# Side-chain replacements in a nanobody against shikimate kinase

The target, a shikimate kinase from Bacteroidota: MRIFLLGYMGTGKTYWGKLWAARHGMDFFDLDHEIERNAGMTIREMFEKHGESFFREKEKEALYQFKNKNDFILSTGGGTPCFFDNMQWMNDNGITIYLNTSVQVLAERLTKEKDHRPLIKNLTNEELIPFIENNINKRNKFYIQSGVILNTETIAEDTFEQIMRKYV

The starting binder, a 118-residue nanobody: EVQLVESGGGLVQAGGSLRLSCAASGSTLSENLTRWYRQAPGKQRELVASITVGDITKYVDSVKGRFTISRDNAENTLYLQMNSLKPEDTAVYYCWDLMPSDYLIDYWGQGTQVTVSS

Structure prediction before any mutation:
Amino acid sequence: MRIFLLGYMGTGKTYWGKLWAARHGMDFFDLDHEIERNAGMTIREMFEKHGESFFREKEKEALYQFKNKNDFILSTGGGTPCFFDNMQWMNDNGITIYLNTSVQVLAERLTKEKDHRPLIKNLTNEELIPFIENNINKRNKFYIQSGVILNTETIAEDTFEQIMRKYV
Amino acid sequence: EVQLVESGGGLVQAGGSLRLSCAASGSTLSENLTRWYRQAPGKQRELVASITVGDITKYVDSVKGRFTISRDNAENTLYLQMNSLKPEDTAVYYCWDLMPSDYLIDYWGQGTQVTVSS
Repeated sequence: MRIFLLGYMGTGKTYWGKLWAARHGMDFFDLDHEIERNAGMTIREMFEKHGESFFREKEKEALYQFKNKNDFILSTGGGTPCFFDNMQWMNDNGITIYLNTSVQVLAERLTKEKDHRPLIKNLTNEELIPFIENNINKRNKFYIQSGVILNTETIAEDTFEQIMRKYV
Repeated sequence: EVQLVESGGGLVQAGGSLRLSCAASGSTLSENLTRWYRQAPGKQRELVASITVGDITKYVDSVKGRFTISRDNAENTLYLQMNSLKPEDTAVYYCWDLMPSDYLIDYWGQGTQVTVSS
């Protein structure tokens, strides 16, 4: 079984992905980590040295390596579904789950993650909320193509088991 | 590739005015959070003004009422109108742009020098 988690940053993809993978004996992967490991550099370095097109090619390459794996949950980047055929590829190769979180909750979570997100430390809510909202609005047409849409406010202890039963 | 090119700096007498421009390519400024920063010799870079995606503006107290940040979406250009200039406004002024990505990648221009003589 292959599970792809989609959503903007701060939706809890890593938290839920790790929890569900551990509970069900599946591997957990973070696509951002796989991209950085494959390239031998950070994502920030890729953008600064080579630009977004280079990063998006590396993202596609890392994503498509998962065709050779099974029994995993992959946390994807917030932009991953928006480039190339990535959204269609994920829908053809597994179950896509969009973690839908309100803009206000995303802003609050991102503000609390100060130590590893230094740019957020210096951003106000007046700046951050419109920025997040605009980004999500542009991506929504990809996220809604997901096989499953979850509101993060309604995730219960058995939510993932219910999804797995539907996709026997 | 994102490029930010500042212009409009120069030498001006105290009480004078300047208009700084930042032309962007590879980024659509109307969709971004954008700011002006400045750096005086021997000092750290400091925020001057910001404009949000929703066109809400914010200023540091020392420039409030004298400086105006604005954006021309058709020209993809950020502006800083600087009035009633003081010698303490002397600095290199930088355009800053936060790209709409999950990785919060920011870009800087090369800067433009503003010198205010007394």

The nanobody's CDR3 loop lies against a mixed surface of the target, with nonpolar M9, I43, F47, F55 and I120 alongside charged D32, R44 and R139. CDR1 and CDR2 meet a helical stretch running from the target's E127 to K138. Numbering is sequential along each chain, with no antibody scheme applied.

All the structures and outcomes here are computed, and none comes from an experiment.

## Round 1: E31Y + R35N

Following E31Y + R35N, the target is predicted to be bound far more weakly than by the starting design. In the original CDR1, E31 forms a salt bridge with the target's K138, while R35 pairs with its E127 and hydrogen bonds to its N122 backbone. Both replacements remove a charge, a plausible cause, but the variant cannot be placed reliably, so its contacts are unknown.

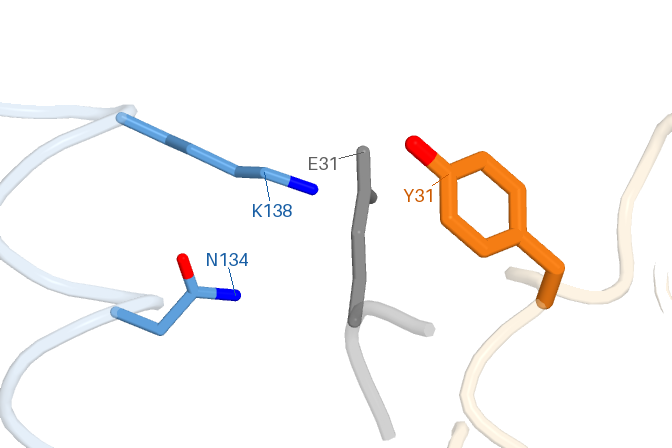
E31Y near the target's N134 and K138, with the variant laid onto the earlier pose, the old side chain gray, the new one orange and target residues blue. Dashes in these pictures mark polar contacts in a single prediction; a bond that most other predictions lack is treated as absent in the text.

## Round 2: P100S

The P100S form is predicted to grip the target more tightly, and becomes the best design so far. The CDR3 proline only grazes the target's F131, N135 and R139. Serine brings a hydroxyl and hydrogen bonds to N135, which probably helps, though removing proline also frees the backbone.

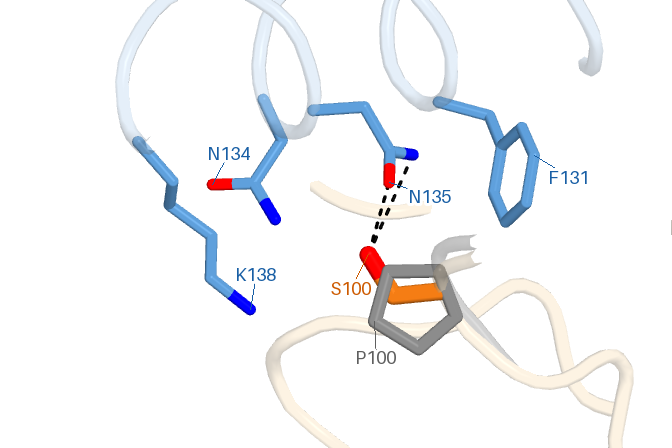
P100S with the target's F131, N134, N135 and K138.

## Round 3: G54N

For G54N, the computed binding call is about level with the best design so far. The CDR2 glycine makes no lasting contact, whereas asparagine rests against the target's P130. The binder's S100 also gains a hydrogen bond to the target's K138. These additions bring no clear benefit, and glycine stays.

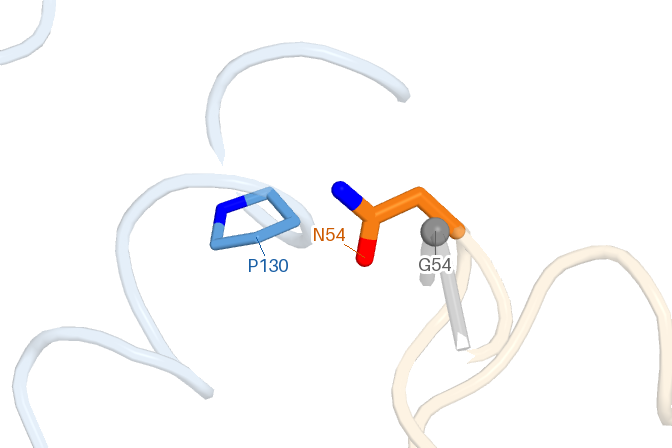
G54N beside the target's P130.

## Round 4: I105Q + D106G

The I105Q + D106G variant loses a great deal of predicted affinity and is dropped. In CDR3, glutamine still lies against the target's R44 and F47, but is more polar than isoleucine. Glycine gives up D106's salt bridge to R44, and the binder's L104 loses its backbone hydrogen bond to that arginine. Either replacement could be responsible.

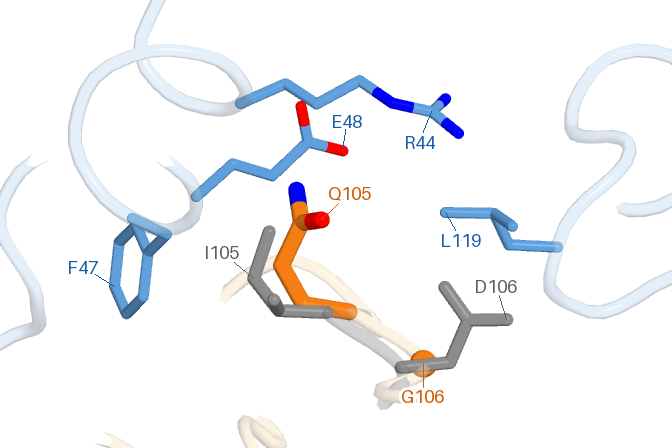
I105Q + D106G with the target's R44, F47, E48 and L119.

## Round 5: L33M + S100A

With L33M + S100A, predicted binding goes down, so neither is kept. Methionine in CDR1 preserves leucine's contacts with the target's L123 and E127 and also reaches F131. Alanine in CDR3 has no hydroxyl, and the hydrogen bond to the target's N135 disappears. That loss would fit round 2, but methionine may contribute too.

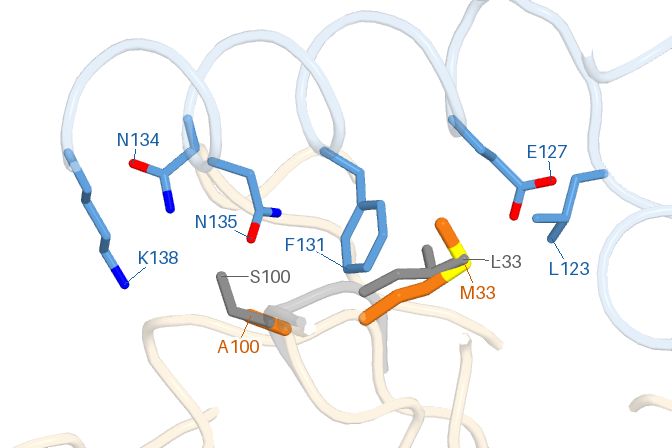
L33M + S100A with the target's L123, E127, F131 and N135.

## Round 6: L33Y

Following L33Y, the model expects weaker binding than for the best design so far, so leucine stays. L33 sits against the target's L123 and E127, while tyrosine only brushes E127. The binder shifts, making new contacts with the target's L119 but losing the E31 salt bridge and S50's hydrogen bond to E127. The rigid ring seems a poor fit for leucine's space.

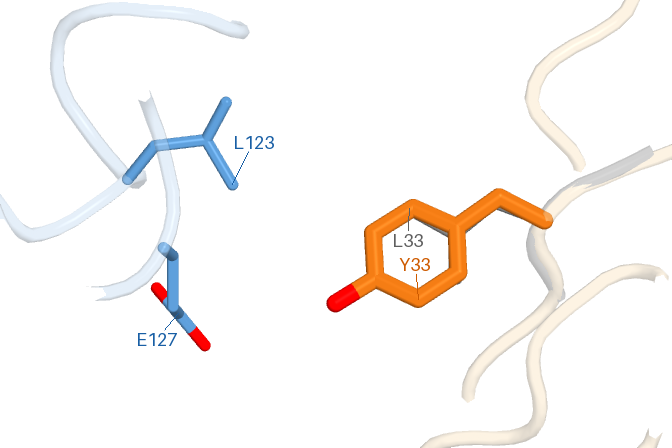
L33Y near the target's L123 and E127, with the old binder laid onto the new pose.

## Round 7: R35Y + T52L

The R35Y + T52L form is predicted to grip about as tightly as the best design so far, and is not adopted. Tyrosine in CDR1 forfeits the salt bridge to the target's E127, while leucine in CDR2 touches E127 as threonine did. The binder's S50 and S100 lose their hydrogen bonds, but new contacts with the target's F47, E48 and F131 may compensate. The R35 salt bridge appears dispensable in this combination.

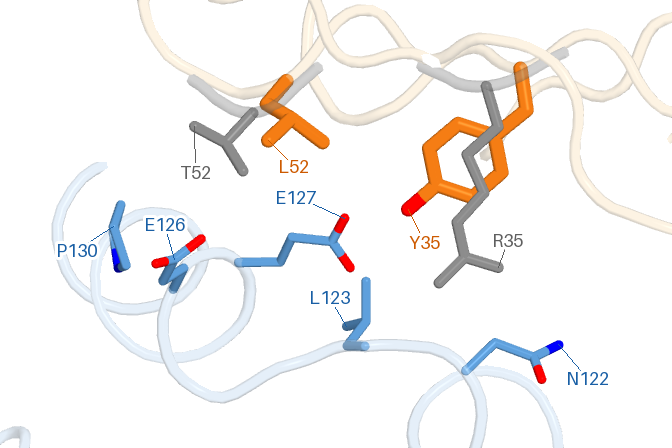
R35Y + T52L with the target's N122, L123, E127 and P130.

## Round 8: E31D + S101T

For E31D + S101T, the computed call is improved binding, and both carry forward. Aspartate in CDR1 keeps the salt bridge to the target's K138 with a shorter side chain. In CDR3, S101 makes only glancing contacts, whereas threonine, with its extra methyl group, packs against the target's F47. That packing is an appealing explanation, but neither replacement is tested alone.

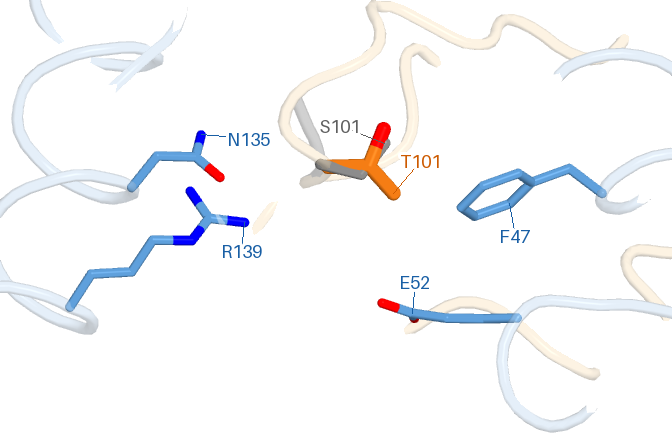
S101T with the target's F47, E52, N135 and R139.

## Round 9: V53P

The V53P variant roughly keeps its predicted affinity, so valine remains for this round. Valine in CDR2 touches the target's P130, F131 and N134. Proline holds on to F131 and N134, while the binder's T52 and I56 take over at P130. S100 loses its hydrogen bond to the target's N135, and the changes seem to balance.

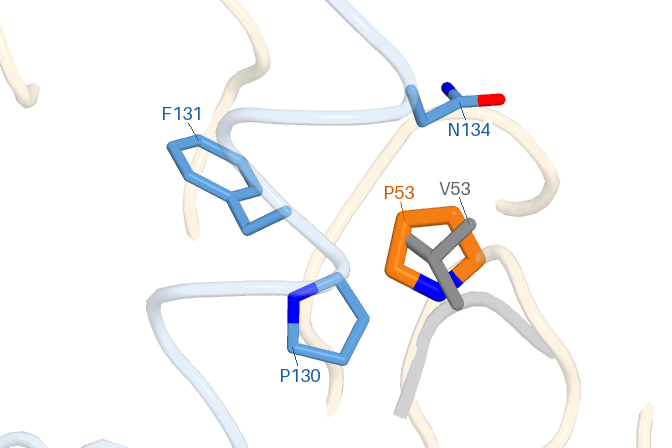
V53P against the target's P130, F131 and N134.

## Round 10: L33E + Y107W

With L33E + Y107W, predicted binding falls sharply, and the pair is discarded. Glutamate puts a negative charge in CDR1 where leucine lay against the target's E127, also negative. The binder moves, and its R35 and S50 both let go of E127. In CDR3, tryptophan loses tyrosine's faint contact with the target's F47 and E48. Charge repulsion is a likely cause, though it is not isolated.

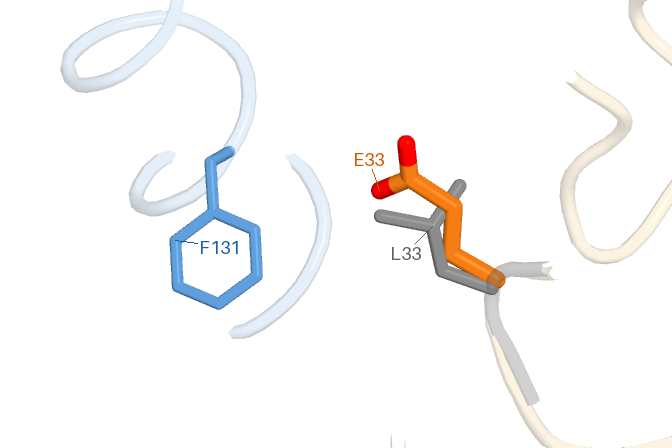
L33E near the target's F131, with the old binder laid onto the new pose.

## Round 11: V53I + D102N

Following V53I + D102N, the target is expected to be bound far more weakly than by the best design so far, which stands. In CDR3, D102 forms a salt bridge with the target's R139 and hydrogen bonds to the backbone of its G78 and G79. Neutral asparagine loses those backbone bonds and keeps only a hydrogen bond to R139. An arginine next to backbone amides is a natural home for a carboxylate, but the bulkier isoleucine in CDR2, which loses the target's P130, may share the blame.

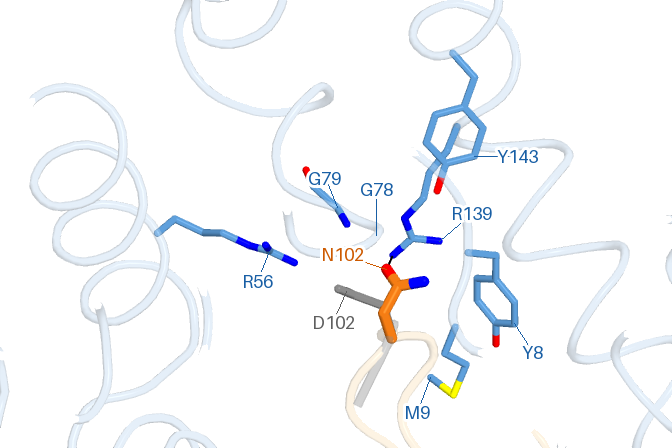
D102N with the target's Y8, G78, G79 and R139.

## Round 12: D31R + L104F

The D31R + L104F form is predicted to grip far less tightly and is set aside. Arginine reverses the CDR1 charge facing the target's K138, and steady contact there ends. In CDR3, phenylalanine keeps leucine's contacts with the target's M9 and I120 and adds L119 and F131, while the binder's V53 loses F131. Charge reversal, crowding or both could explain the drop.

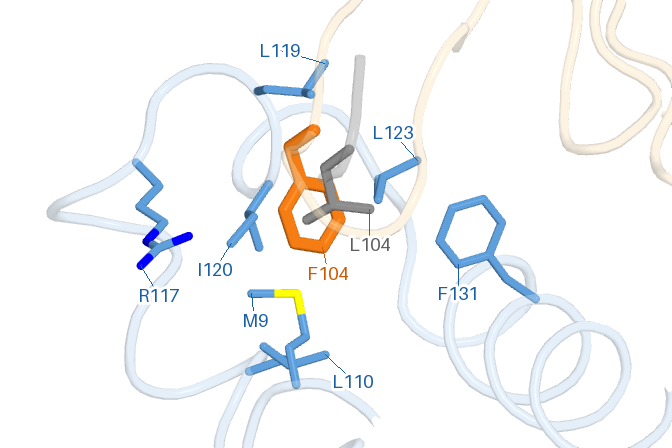
L104F among the target's M9, L119, I120 and F131.

## Round 13: V53P + K58I

For V53P + K58I, the computed call is stronger binding, making this the best design so far. Both sit in CDR2, where proline again touches the target's F131 and N134. Isoleucine trades lysine's salt bridge to the target's E126 for packing against both E126 and E127, and the binder's L33 and L98 pick up the target's L123.

Since V53P alone changes little on the same background, the gain points to K58I, at least alongside proline. Exposed salt bridges compete with water and can be worth less than a snug fit.

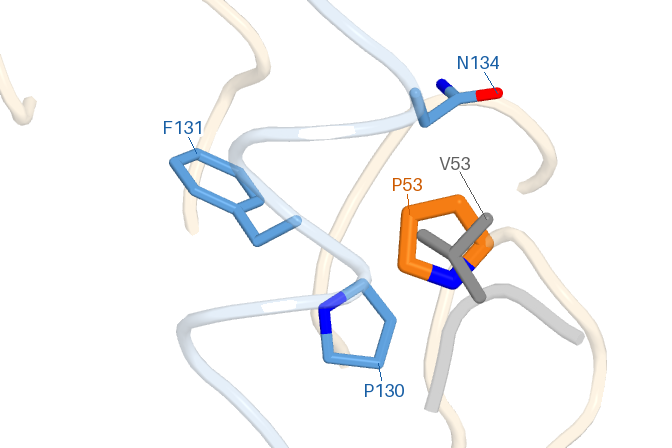
V53P with the target's P130, F131 and N134.

## Round 14: T34N + D106E

The T34N + D106E variant holds roughly the same predicted affinity and is not carried forward. Neither residue at CDR1 position 34 makes steady contact. In CDR3, the longer glutamate stays against the target's L119 but loses the salt bridge to R44. That bridge does not look essential here, with the negative charge retained.

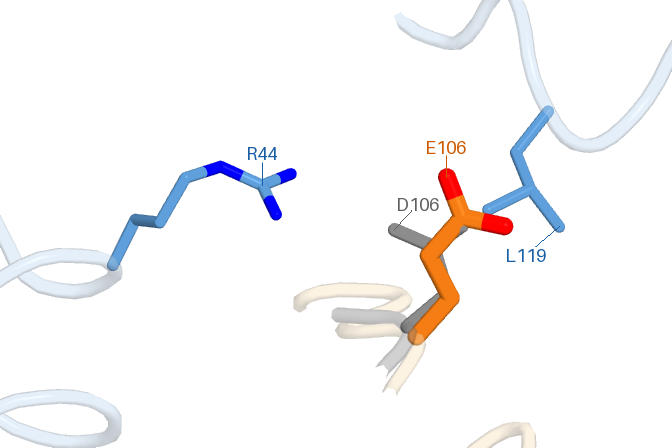
D106E beside the target's R44 and L119.

## Round 15: S100R + Y103F

With S100R + Y103F, predicted binding drops steeply, so both CDR3 residues stay as they were. Arginine gives up serine's hydrogen bond to the target's N135 and brings positive charge close to its K138 and R139. Phenylalanine preserves the ring's packing against the target's I43, F47 and F55 but cannot hydrogen bond to D32. Both changes look unfavorable, and their shares cannot be separated.

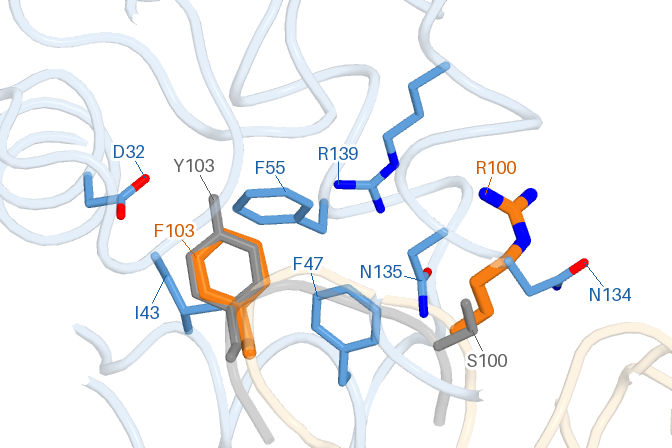
Y103F + S100R with the target's D32, F47, F55, N135 and R139.

## Round 16: P53T + D106M

Following P53T + D106M, the model expects weaker binding than for the best design so far, and neither is kept. Threonine in CDR2 gains a hydrogen bond to the target's P130 backbone but loses F131. Methionine in CDR3 still touches the target's L119 but offers no charge to R44. Either loss might outweigh the new bond.

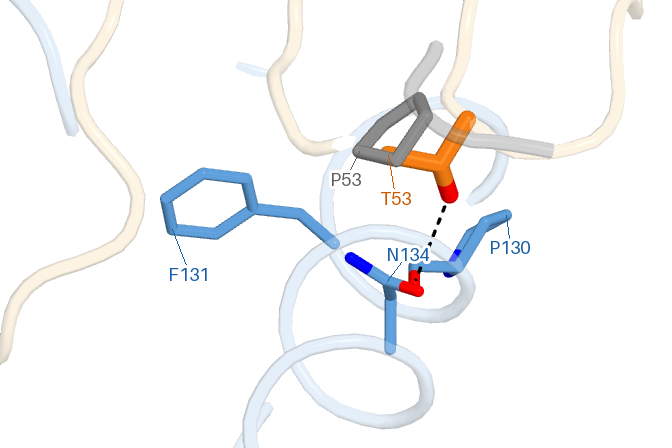
P53T with the target's P130, F131 and N134.

## Round 17: P53L

The P53L form is predicted to grip far less tightly, so proline stays. Leucine keeps the target's N134 but loses F131, and contacts slip elsewhere, including the hydrogen bond from the binder's D102 to the target's M9 backbone. Since valine and proline perform alike, this CDR2 position probably suits a compact side chain.

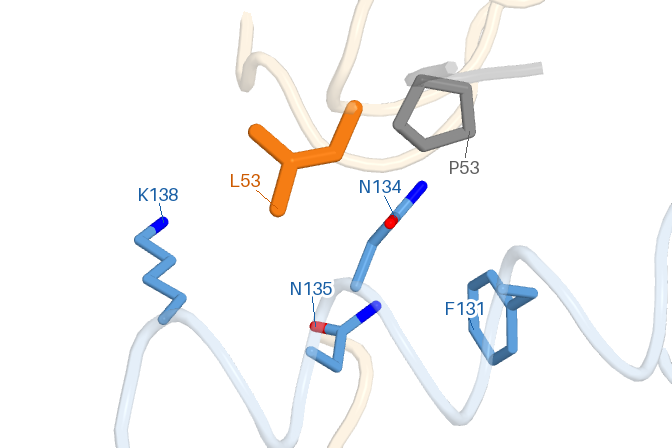
P53L with the target's F131, N134, N135 and K138.

## What this target wants from a binder

The best design overall comes from round 13 and carries E31D + V53P + K58I + P100S + S101T. It is predicted to bind far better than the start, with a confidently modelled interface.

Its sequence: EVQLVESGGGLVQAGGSLRLSCAASGSTLSDNLTRWYRQAPGKQRELVASITPGDITIYVDSVKGRFTISRDNAENTLYLQMNSLKPEDTAVYYCWDLMSTDYLIDYWGQGTQVTVSS

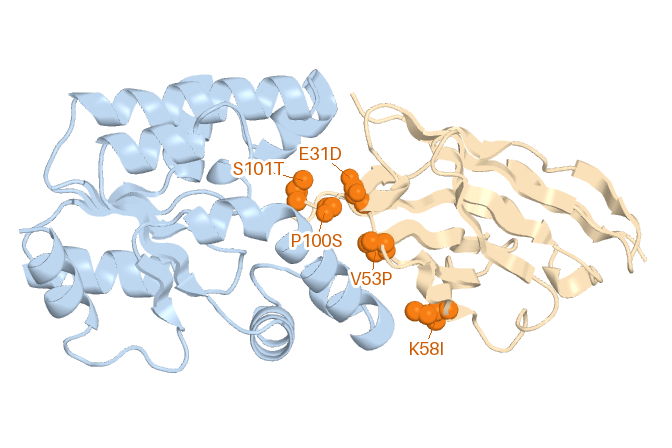
The whole final complex, with the target pale blue, the binder pale orange and the side chains that differ from the start as orange spheres.

In CDR3, the predictions favor serine at 100 for the target's N135, threonine at 101 against F47, aspartate at 102 for R139 and tyrosine at 103 to reach D32. The binder's L104 and I105 supply nonpolar packing against the target's M9, I120 and F47, and either acid serves at 106, near its R44.

In CDR1 and CDR2, they favor an acid at 31 facing the target's K138, leucine at 33, compact proline at 53 against its F131, and isoleucine at 58 across its E126 and E127. The binder's R35 and S50 also hold E127, although one variant manages without those bonds.

The clearest things to avoid, each tested alone, are tyrosine at 33 and leucine at 53. Paired replacements also argue, less directly, against positive charge at 31 or 100, negative charge at 33, and removing the acid at 102 or 106. Throughout, the predictions tend to favor modest side chains that fit and suit the local charge over larger ones that simply reach further.